# A minibinder against a fungal NAD(P)-binding domain

## The site

The chemical problem at this site is how to cover an uneven, greasy surface whose border carries charges and exposed backbone. Nonpolar side chains have to fit its contours, while polar ones have to find partners or stay in water. The target is an NAD(P)-binding domain-containing protein from Sordariomycetes, possibly just one domain of it, and the binder has 76 residues.

Target sequence: MSTVLVAGGTGSIGRAIVEALVEQGKFKVTVLGRKSNAELEERLGARVIATDYGTVDGLVSILEENKVDTVISALGGLAPPDAEKALIHAAEASSVTRRFIPSVFGVKYRPEYA

Starting binder: SEEEELREMLREWLRTVLESGRFEIDESIDDIIDEAFEALEEYLEEEEEEESEEERLEKSITFLFVFLILFILNNN

Predicted structure:
Amino acid sequence: MSTVLVAGGTGSIGRAIVEALVEQGKFKVTVLGRKSNAELEERLGARVIATDYGTVDGLVSILEENKVDTVISALGGLAPPDAEKALIHAAEASSVTRRFIPSVFGVKYRPEYA
Amino acid sequence: SEEEELREMLREWLRTVLESGRFEIDESIDDIIDEAFEALEEYLEEEEEEESEEERLEKSITFLFVFLILFILNNN
């Protein structure tokens, strides 16, 4: 069973993705969010790891320690600047991470995102 | 139209995913997007109505994104 990590998985779209993946039951789901506690993990049905996306090396450690095969970004406008860029670099550097799905807001289509 | 803009956004996003994400899918991007919108239409028919336009749009975007992510993952 491969592990999927959802960045921004406590936000509106990210939570919907996490809940759908958990219900499907084909993947081990790990979530990146701003905060973590047992109550949040119970509601999501998934492990939540708190991060500020501060360094690529920190993100690589998270990806490798949790054996993350696929990263899904649901990061939006409330994410720290350059968070998705750091996550992409971490996925590229991770020895275990094979696939990355960028945020729909990562497509350069809407002017108010970055 | 709003739907055309959303389709274009999703087309570009899906193209990015397929080019950089190491995913392979046997259907064309346009066919996948058509399937997602057909599923959305059924979903909206089964839901209670009388939500604001903003709420309906947000709900639709969320549904489409989740649908497409599941489609990609389940076919790989």

Every structure and every effect on binding described here is computed, and none is measured.

At the start, the binder's helix 1 lays Met9, Trp13 and Val17 along the target's Ile101 to Val107 stretch, with Trp13 hydrogen bonding to the backbone of target Pro102. In the following loop, binder Arg22 and Phe23 rest on target Arg99. Helix 3 brings Thr62, Phe65, Val66, Ile69, Leu70 and Leu73 against a nonpolar patch that includes target Ile13, Ile17, Leu21, Phe27 and Ile72. Each variant is built on the best design so far and compared with it.

## The edges of the interface

Should lysine be put in place of the binder's Glu8, predicted recognition of the target continues unaltered. Neither side chain makes a steady contact from this helix 1 position, so the reversed charge probably has little to act on. Elsewhere, binder Arg22 gains a hydrogen bond to the backbone of target Arg98. The swap is not kept.

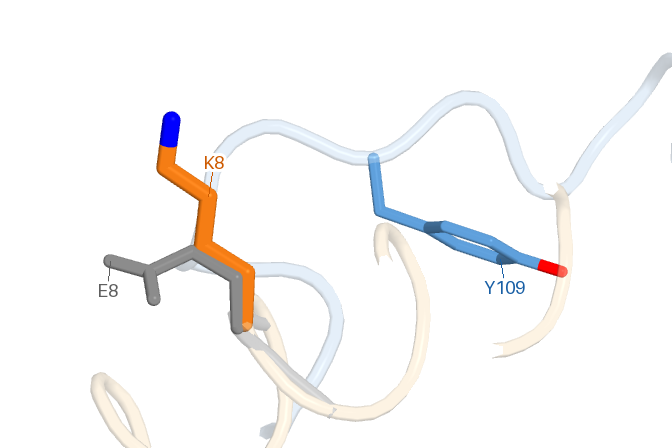
Lysine in place of binder Glu8 near target Tyr109, with the old side chain gray, the new one orange and the target's residues blue. Throughout, dashed lines are the polar contacts of just the one model drawn; the text follows the consensus of the predictions, so the two can differ.

The variant with glutamate in place of Arg22, in the binder's loop, keeps its predicted affinity. Glutamate lies against target Arg99 as arginine does and adds a hydrogen bond to the backbone of target Phe100. An acid beside an arginine looks attractive, but no salt bridge appears, and Arg22 stays.

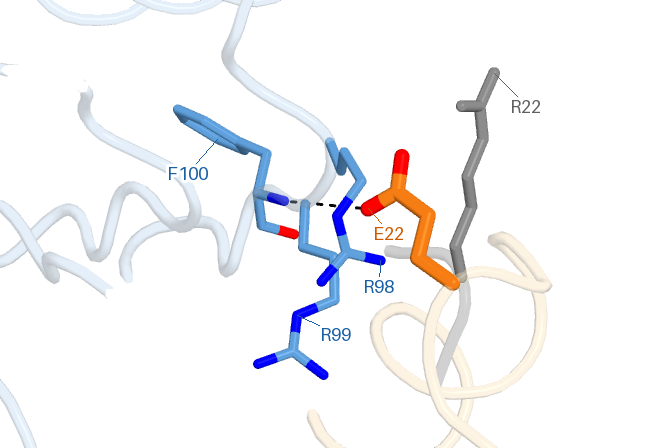
Glutamate in place of binder Arg22, with target Arg98, Arg99 and Phe100.

With methionine in place of Leu73, on helix 3, the design is modelled to be as good a binder as the best so far. The flexible, nonpolar chain holds leucine's contact with target Phe27 and extends to target Thr70. Binder Leu70 also meets target Gln24, and the Arg22 bond to target Arg98 appears again. These additions bring no advantage, so leucine remains.

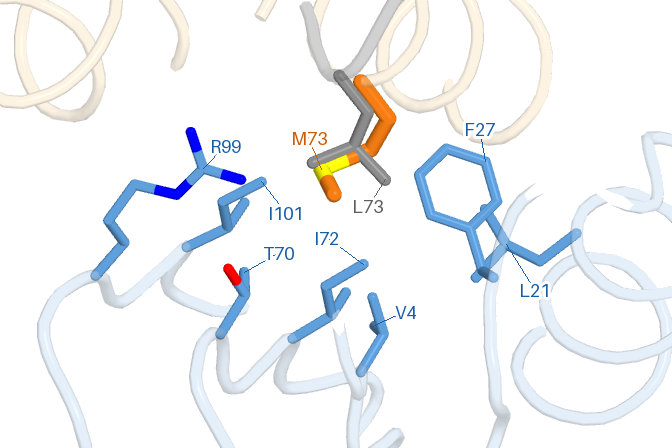
Methionine in place of binder Leu73, among target residues including Phe27, Thr70 and Arg99.

## Around target Ile17 and Val104

Given valine in place of Phe65, also on helix 3, the binder is predicted to bind the target more readily. Phenylalanine spans target Ile13, Ile17 and Val104, whereas valine touches only Val104. The ring may be too bulky to let the helix settle, though the contacts alone do not explain the gain. The Arg22 bond to target Arg98 forms too, but it also accompanies swaps that change nothing. This variant becomes the best design so far, and Val65 is carried forward.

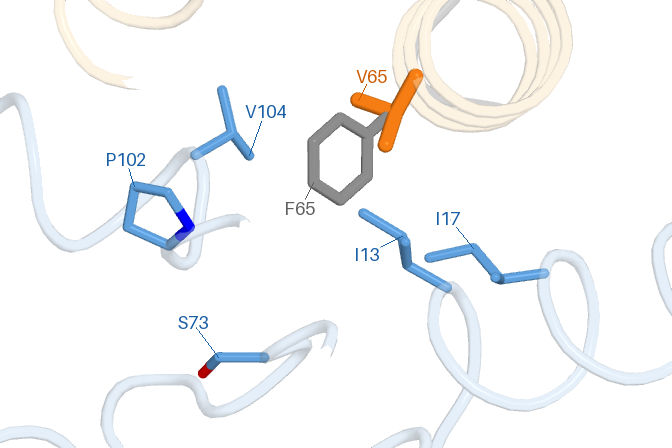
Valine in place of binder Phe65, with target residues including Ile13, Ile17 and Val104.

If alanine stands in place of Glu12 on the binder's helix 1, computed recognition stays as it is. Both residues only graze target Val107, suggesting that the carboxylate contributes little here. Glu12 is retained.

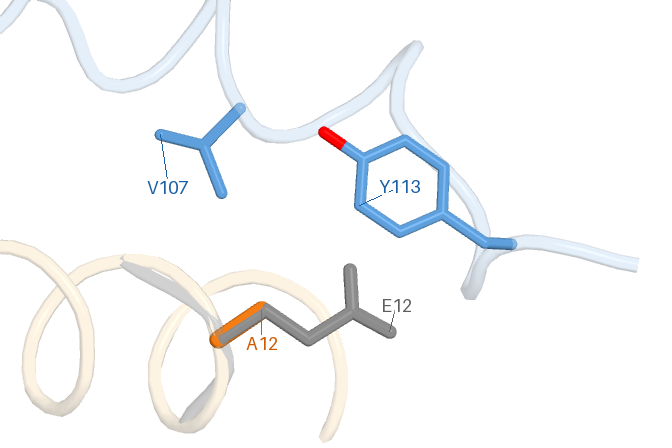
Alanine in place of binder Glu12, near target Val107 and Tyr113.

Threonine in place of Ile69, on helix 3, leaves the binder's predicted affinity about level. Isoleucine bridges target Ile17 and Ile72, and the smaller, more polar threonine keeps only Ile72. Binder Val65 now reaches target Ile13 and binder Leu73 reaches target Ile101, which may make up the difference. The swap is not adopted.

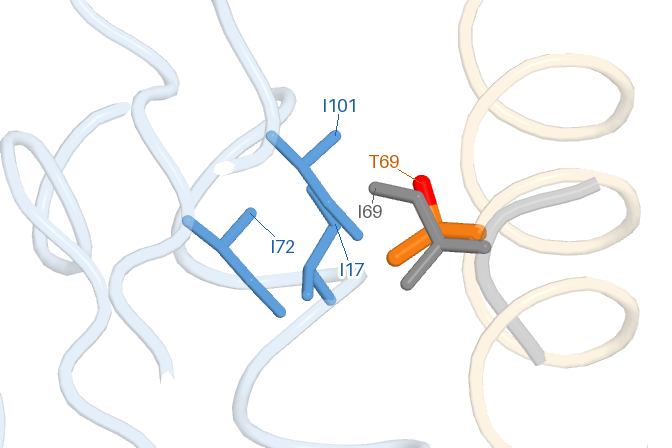
Threonine in place of binder Ile69, with target Ile17, Ile72 and Ile101.

The variant with valine in place of Ile69 is likewise expected to bind as well as the best design so far. It keeps the other half of the bridge, target Ile17, while binder Val65 again picks up target Ile13. All three residues tried here branch at the beta carbon, and the position seems to accept that shape in either size. Ile69 stays.

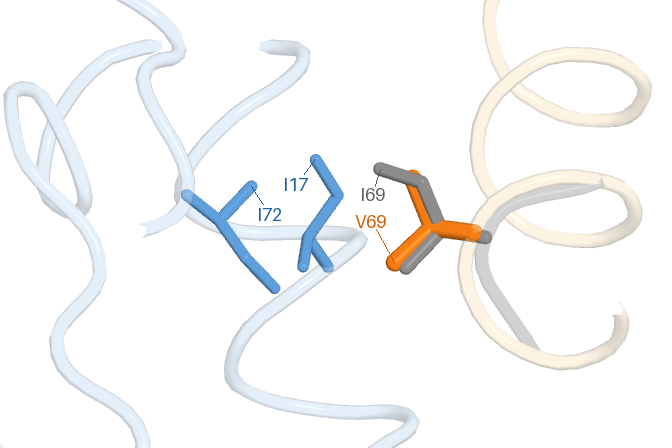
Valine in place of binder Ile69, with target Ile17 and Ile72.

## Helix 1 against the target's strand and loop

With tyrosine in place of Val17, the binder is predicted to bind less readily. Valine now sits on target Ile101 and Pro102. Tyrosine keeps both and adds target Phe100, and the binder's own Ile72 meets target Ile101. However, binder Arg22 and Phe23 both leave target Arg99, and Arg22 loses its bond to target Arg98. The large ring plausibly wedges the neighbouring loop away, costing more than it adds. The swap is dropped.

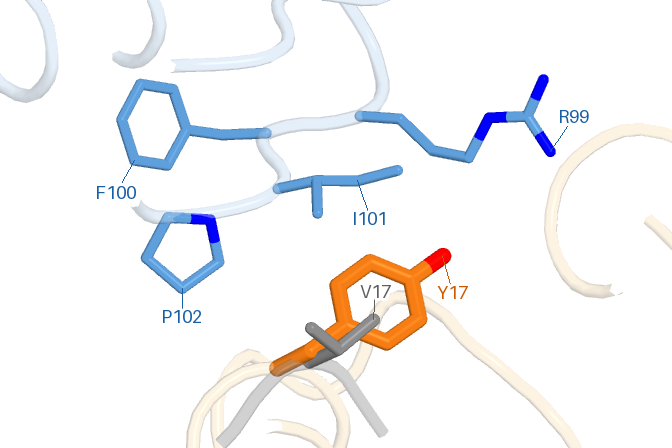
Tyrosine in place of binder Val17, with target Arg99, Phe100, Ile101 and Pro102.

Should valine be put in place of Trp13 and serine in place of Glu58, predicted recognition deteriorates. Tryptophan covers target Ile101, Pro102, Val104 and Val107 and hydrogen bonds to the Pro102 backbone. Valine has no side-chain donor and reaches only Pro102 and Val104. On helix 3, serine loses the hydrogen bond from Glu58 to target Ser12.

Binder Val17 also slips off target Pro102, and new packing by binder Val65 and Ile69 does not make up for the losses. The missing indole is a likely cause, but neither swap is tested alone. Both are discarded.

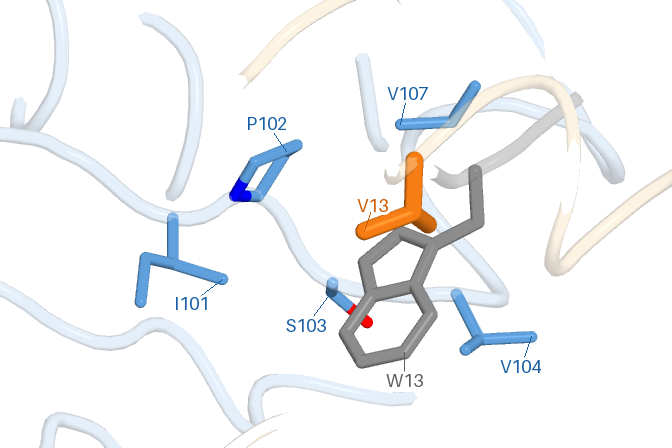
Valine in place of binder Trp13, with target Ile101 through Val104 and Val107.

## Along helix 3

The variant with threonine in place of the binder's Ile61 holds its computed affinity. Either side chain merely brushes target Ile13, so a hydroxyl here probably stays within reach of water. Isoleucine is kept.

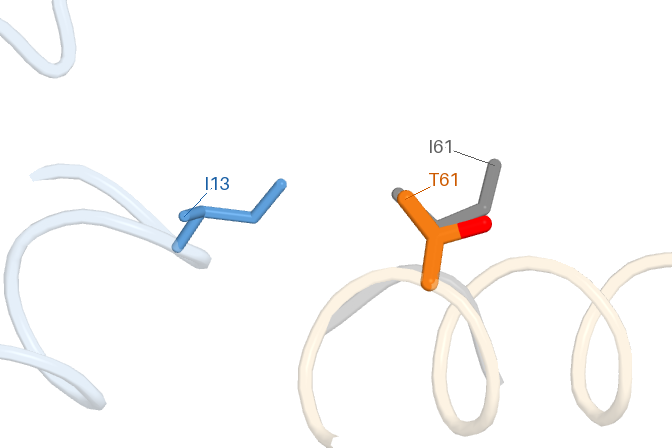
Threonine in place of binder Ile61, near target Ile13.

With threonine in place of both Val66 and Ile69, the binder is predicted to match the best design so far. Position 66 gives up target Ala16 but holds target Ile17, while position 69 gives up Ile17 but holds target Ile72. As with Thr69 alone, binder Val65 and Leu73 gain target Ile13 and Ile101, respectively. Threonine's resemblance to valine in shape may explain the tolerance. Neither swap goes forward.

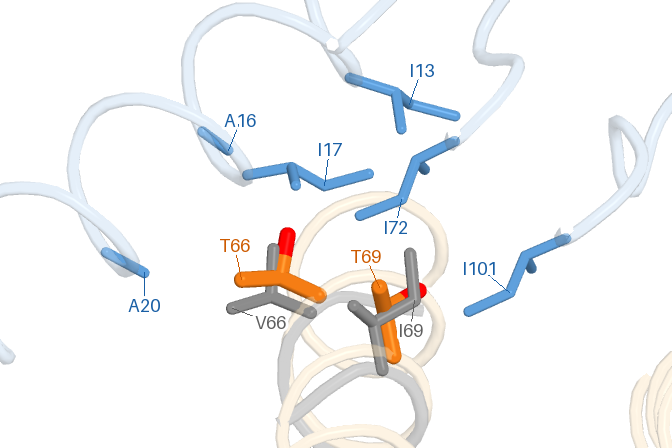
Threonines in place of binder Val66 and Ile69, with target residues including Ala16, Ile17 and Ile72.

Carrying lysine in place of Leu73, the binder is expected to bind far less readily. Lysine still lies on target Phe27 and forms a hydrogen bond to target Thr70, but its positive charge ends up close to target Arg99. Repulsion, along with the cost of drawing an ammonium group out of water, probably accounts for the drop. New backbone hydrogen bonds from binder Arg22 and Asn76 to target Arg99 do not offset it, and Leu73 stays.

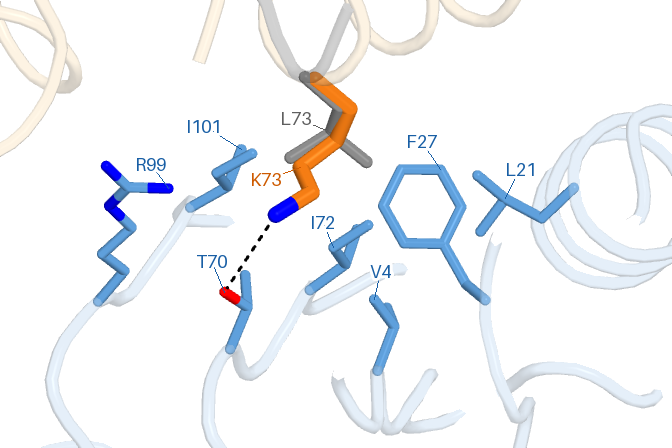
Lysine in place of binder Leu73, among target residues including Phe27, Thr70 and Arg99.

## The binder's loop and the helices on either side

If methionine goes in place of Arg22, modelled recognition is unaltered. The hydrogen bond to the backbone of target Arg98 disappears, while methionine keeps the packing on target Arg99 and adds target Phe100. The chain lying along Arg99 seems to matter more than the group at its tip. Arginine remains.

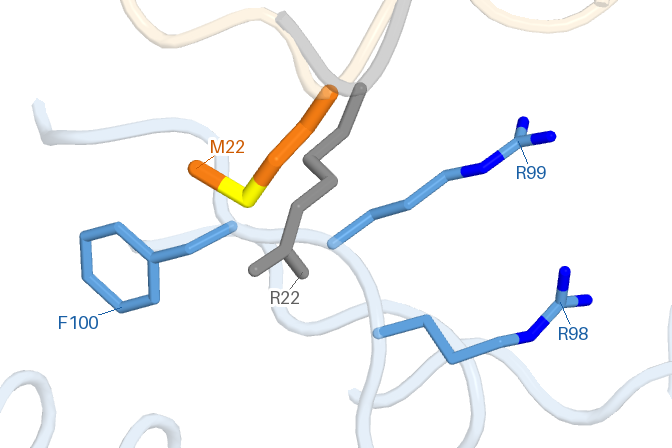
Methionine in place of binder Arg22, with target Arg98, Arg99 and Phe100.

The variant with valine in place of the binder's Ile61 also keeps its predicted affinity. Like isoleucine and threonine, valine hardly reaches target Ile13, which again suggests a marginal position. The swap is left out.

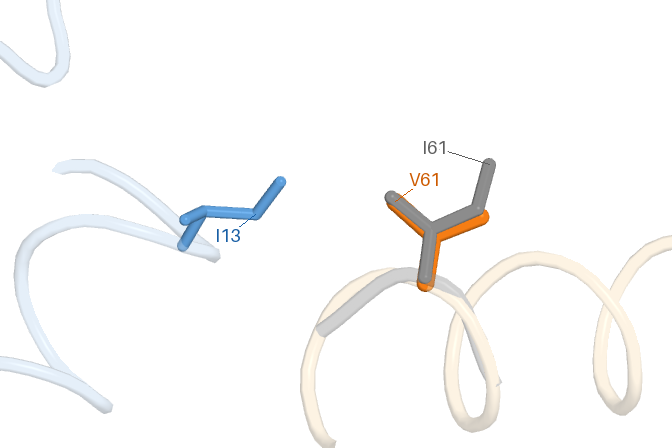
Valine in place of binder Ile61, near target Ile13.

With isoleucine in place of Val17 and proline in place of Asp26, the design is predicted to be a better binder than the best so far. Isoleucine touches the same target residues as valine, Ile101 and Pro102, and its extra carbon may fill the space more snugly without tyrosine's bulk. Position 26 has no steady contact before or after, though proline could stiffen the binder's loop.

Binder Asn76 gains a backbone hydrogen bond to target Arg99, but that bond is also present in the poorly faring Lys73 variant. Credit cannot be divided between the two swaps. Both join Val65 in the new best design so far.

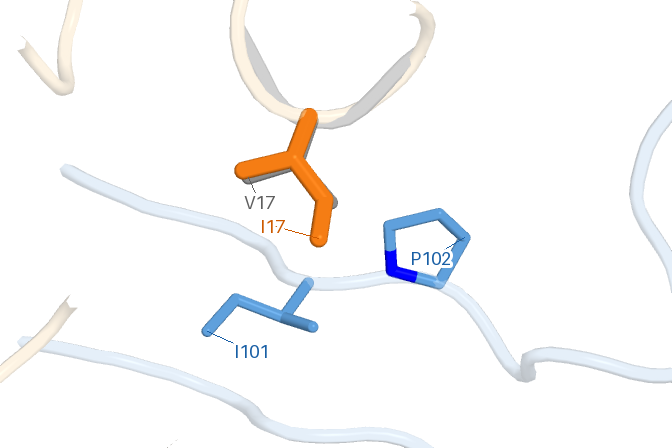
Isoleucine in place of binder Val17, with target Ile101 and Pro102.

Given alanine in place of Glu12 on this new background, the binder is computed to bind as before. Glutamate now skims target Lys108, and alanine skims target Val107. The nearby opposite charges apparently form no pair worth much. Glu12 is again retained.

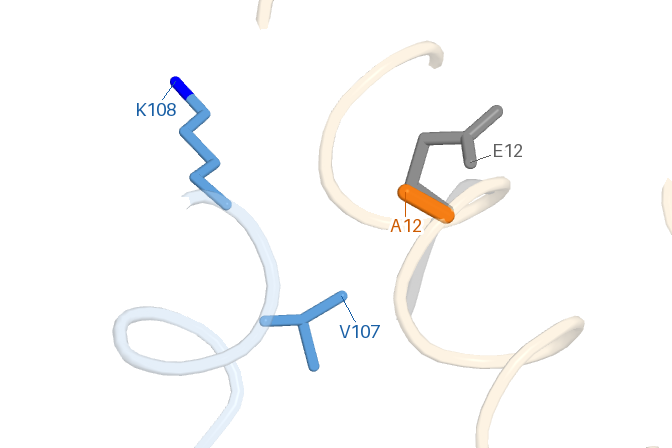
Alanine in place of binder Glu12, near target Val107 and Lys108.

Should lysine be put in place of the binder's Arg22, predicted recognition continues unchanged. Lysine rests on target Arg99 but lacks the bond to the backbone of target Arg98. Since acidic, neutral and basic chains all serve here, neither that bond nor the charge appears decisive. Arg22 stays.

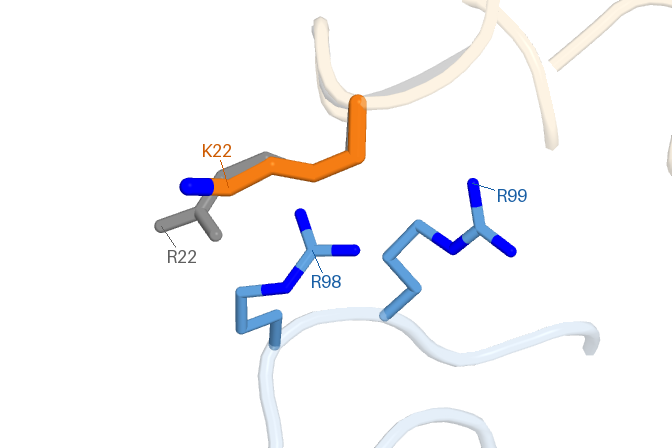
Lysine in place of binder Arg22, with target Arg98 and Arg99.

The variant with lysine in place of Glu8 and tyrosine in place of Leu73 loses a great deal of predicted affinity. Position 8 still has no steady contact. Tyrosine keeps target Phe27, reaches target Val4 and hydrogen bonds to target Thr70, while binder Asn76 loses its bond to target Arg99.

Lys8 alone makes no difference on the starting design, so suspicion falls on tyrosine, although it is not isolated. A rigid ring with a polar tip may fit poorly where leucine and methionine are comfortable. Neither swap is kept.

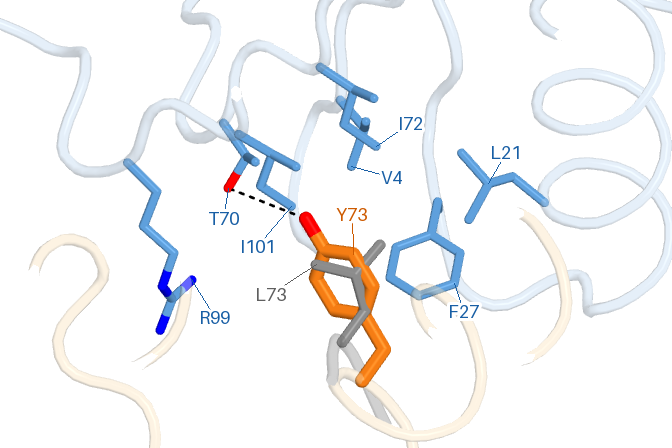
Tyrosine in place of binder Leu73, among target residues including Val4, Phe27 and Thr70.

## The whole interface

The best design overall has isoleucine in place of Val17, proline in place of Asp26 and valine in place of Phe65. It is predicted to bind far better than the starting design, and its interface is modelled with confidence. One possible liability is binder Glu5, which lies near the like-charged target Glu112 and is untested.

Final binder: SEEEELREMLREWLRTILESGRFEIPESIDDIIDEAFEALEEYLEEEEEEESEEERLEKSITFLVVFLILFILNNN

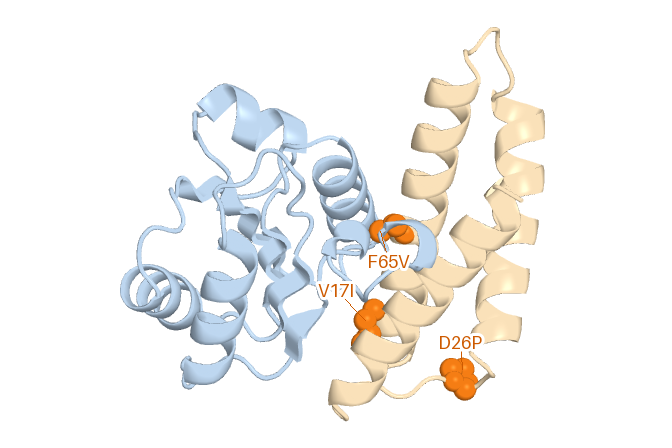
The whole final complex, with the target pale blue, the binder pale orange and the side chains that differ from the start as orange spheres.

## What this target wants

The predictions favor closely fitting nonpolar side chains over bulk or added hydrogen bonds. On the binder's helix 1, they favor Trp13 across target Ile101 to Val107 and bonded to the Pro102 backbone, although its only replacement also removes Glu58 and its bond to target Ser12. Position 17 suits a branched aliphatic residue, with isoleucine alongside Pro26 faring best. Binder Met9, Thr16, Phe23 and Thr62 also make contacts in the final interface, but are never varied.

On helix 3, the predictions favor a small valine at 65 against target Val104, beta-branched residues at 66 and 69 around target Ile17, and leucine or methionine at 73 against target Phe27. Binder position 22 accepts a long chain of any charge along target Arg99, and positions 8, 12 and 61 are indifferent to the swaps tried.

The choices to avoid, by these predictions, are tyrosine at 17, phenylalanine at 65, the joint loss of Trp13 and Glu58, and lysine or probably tyrosine at 73, even though both offer a hydrogen bond to target Thr70.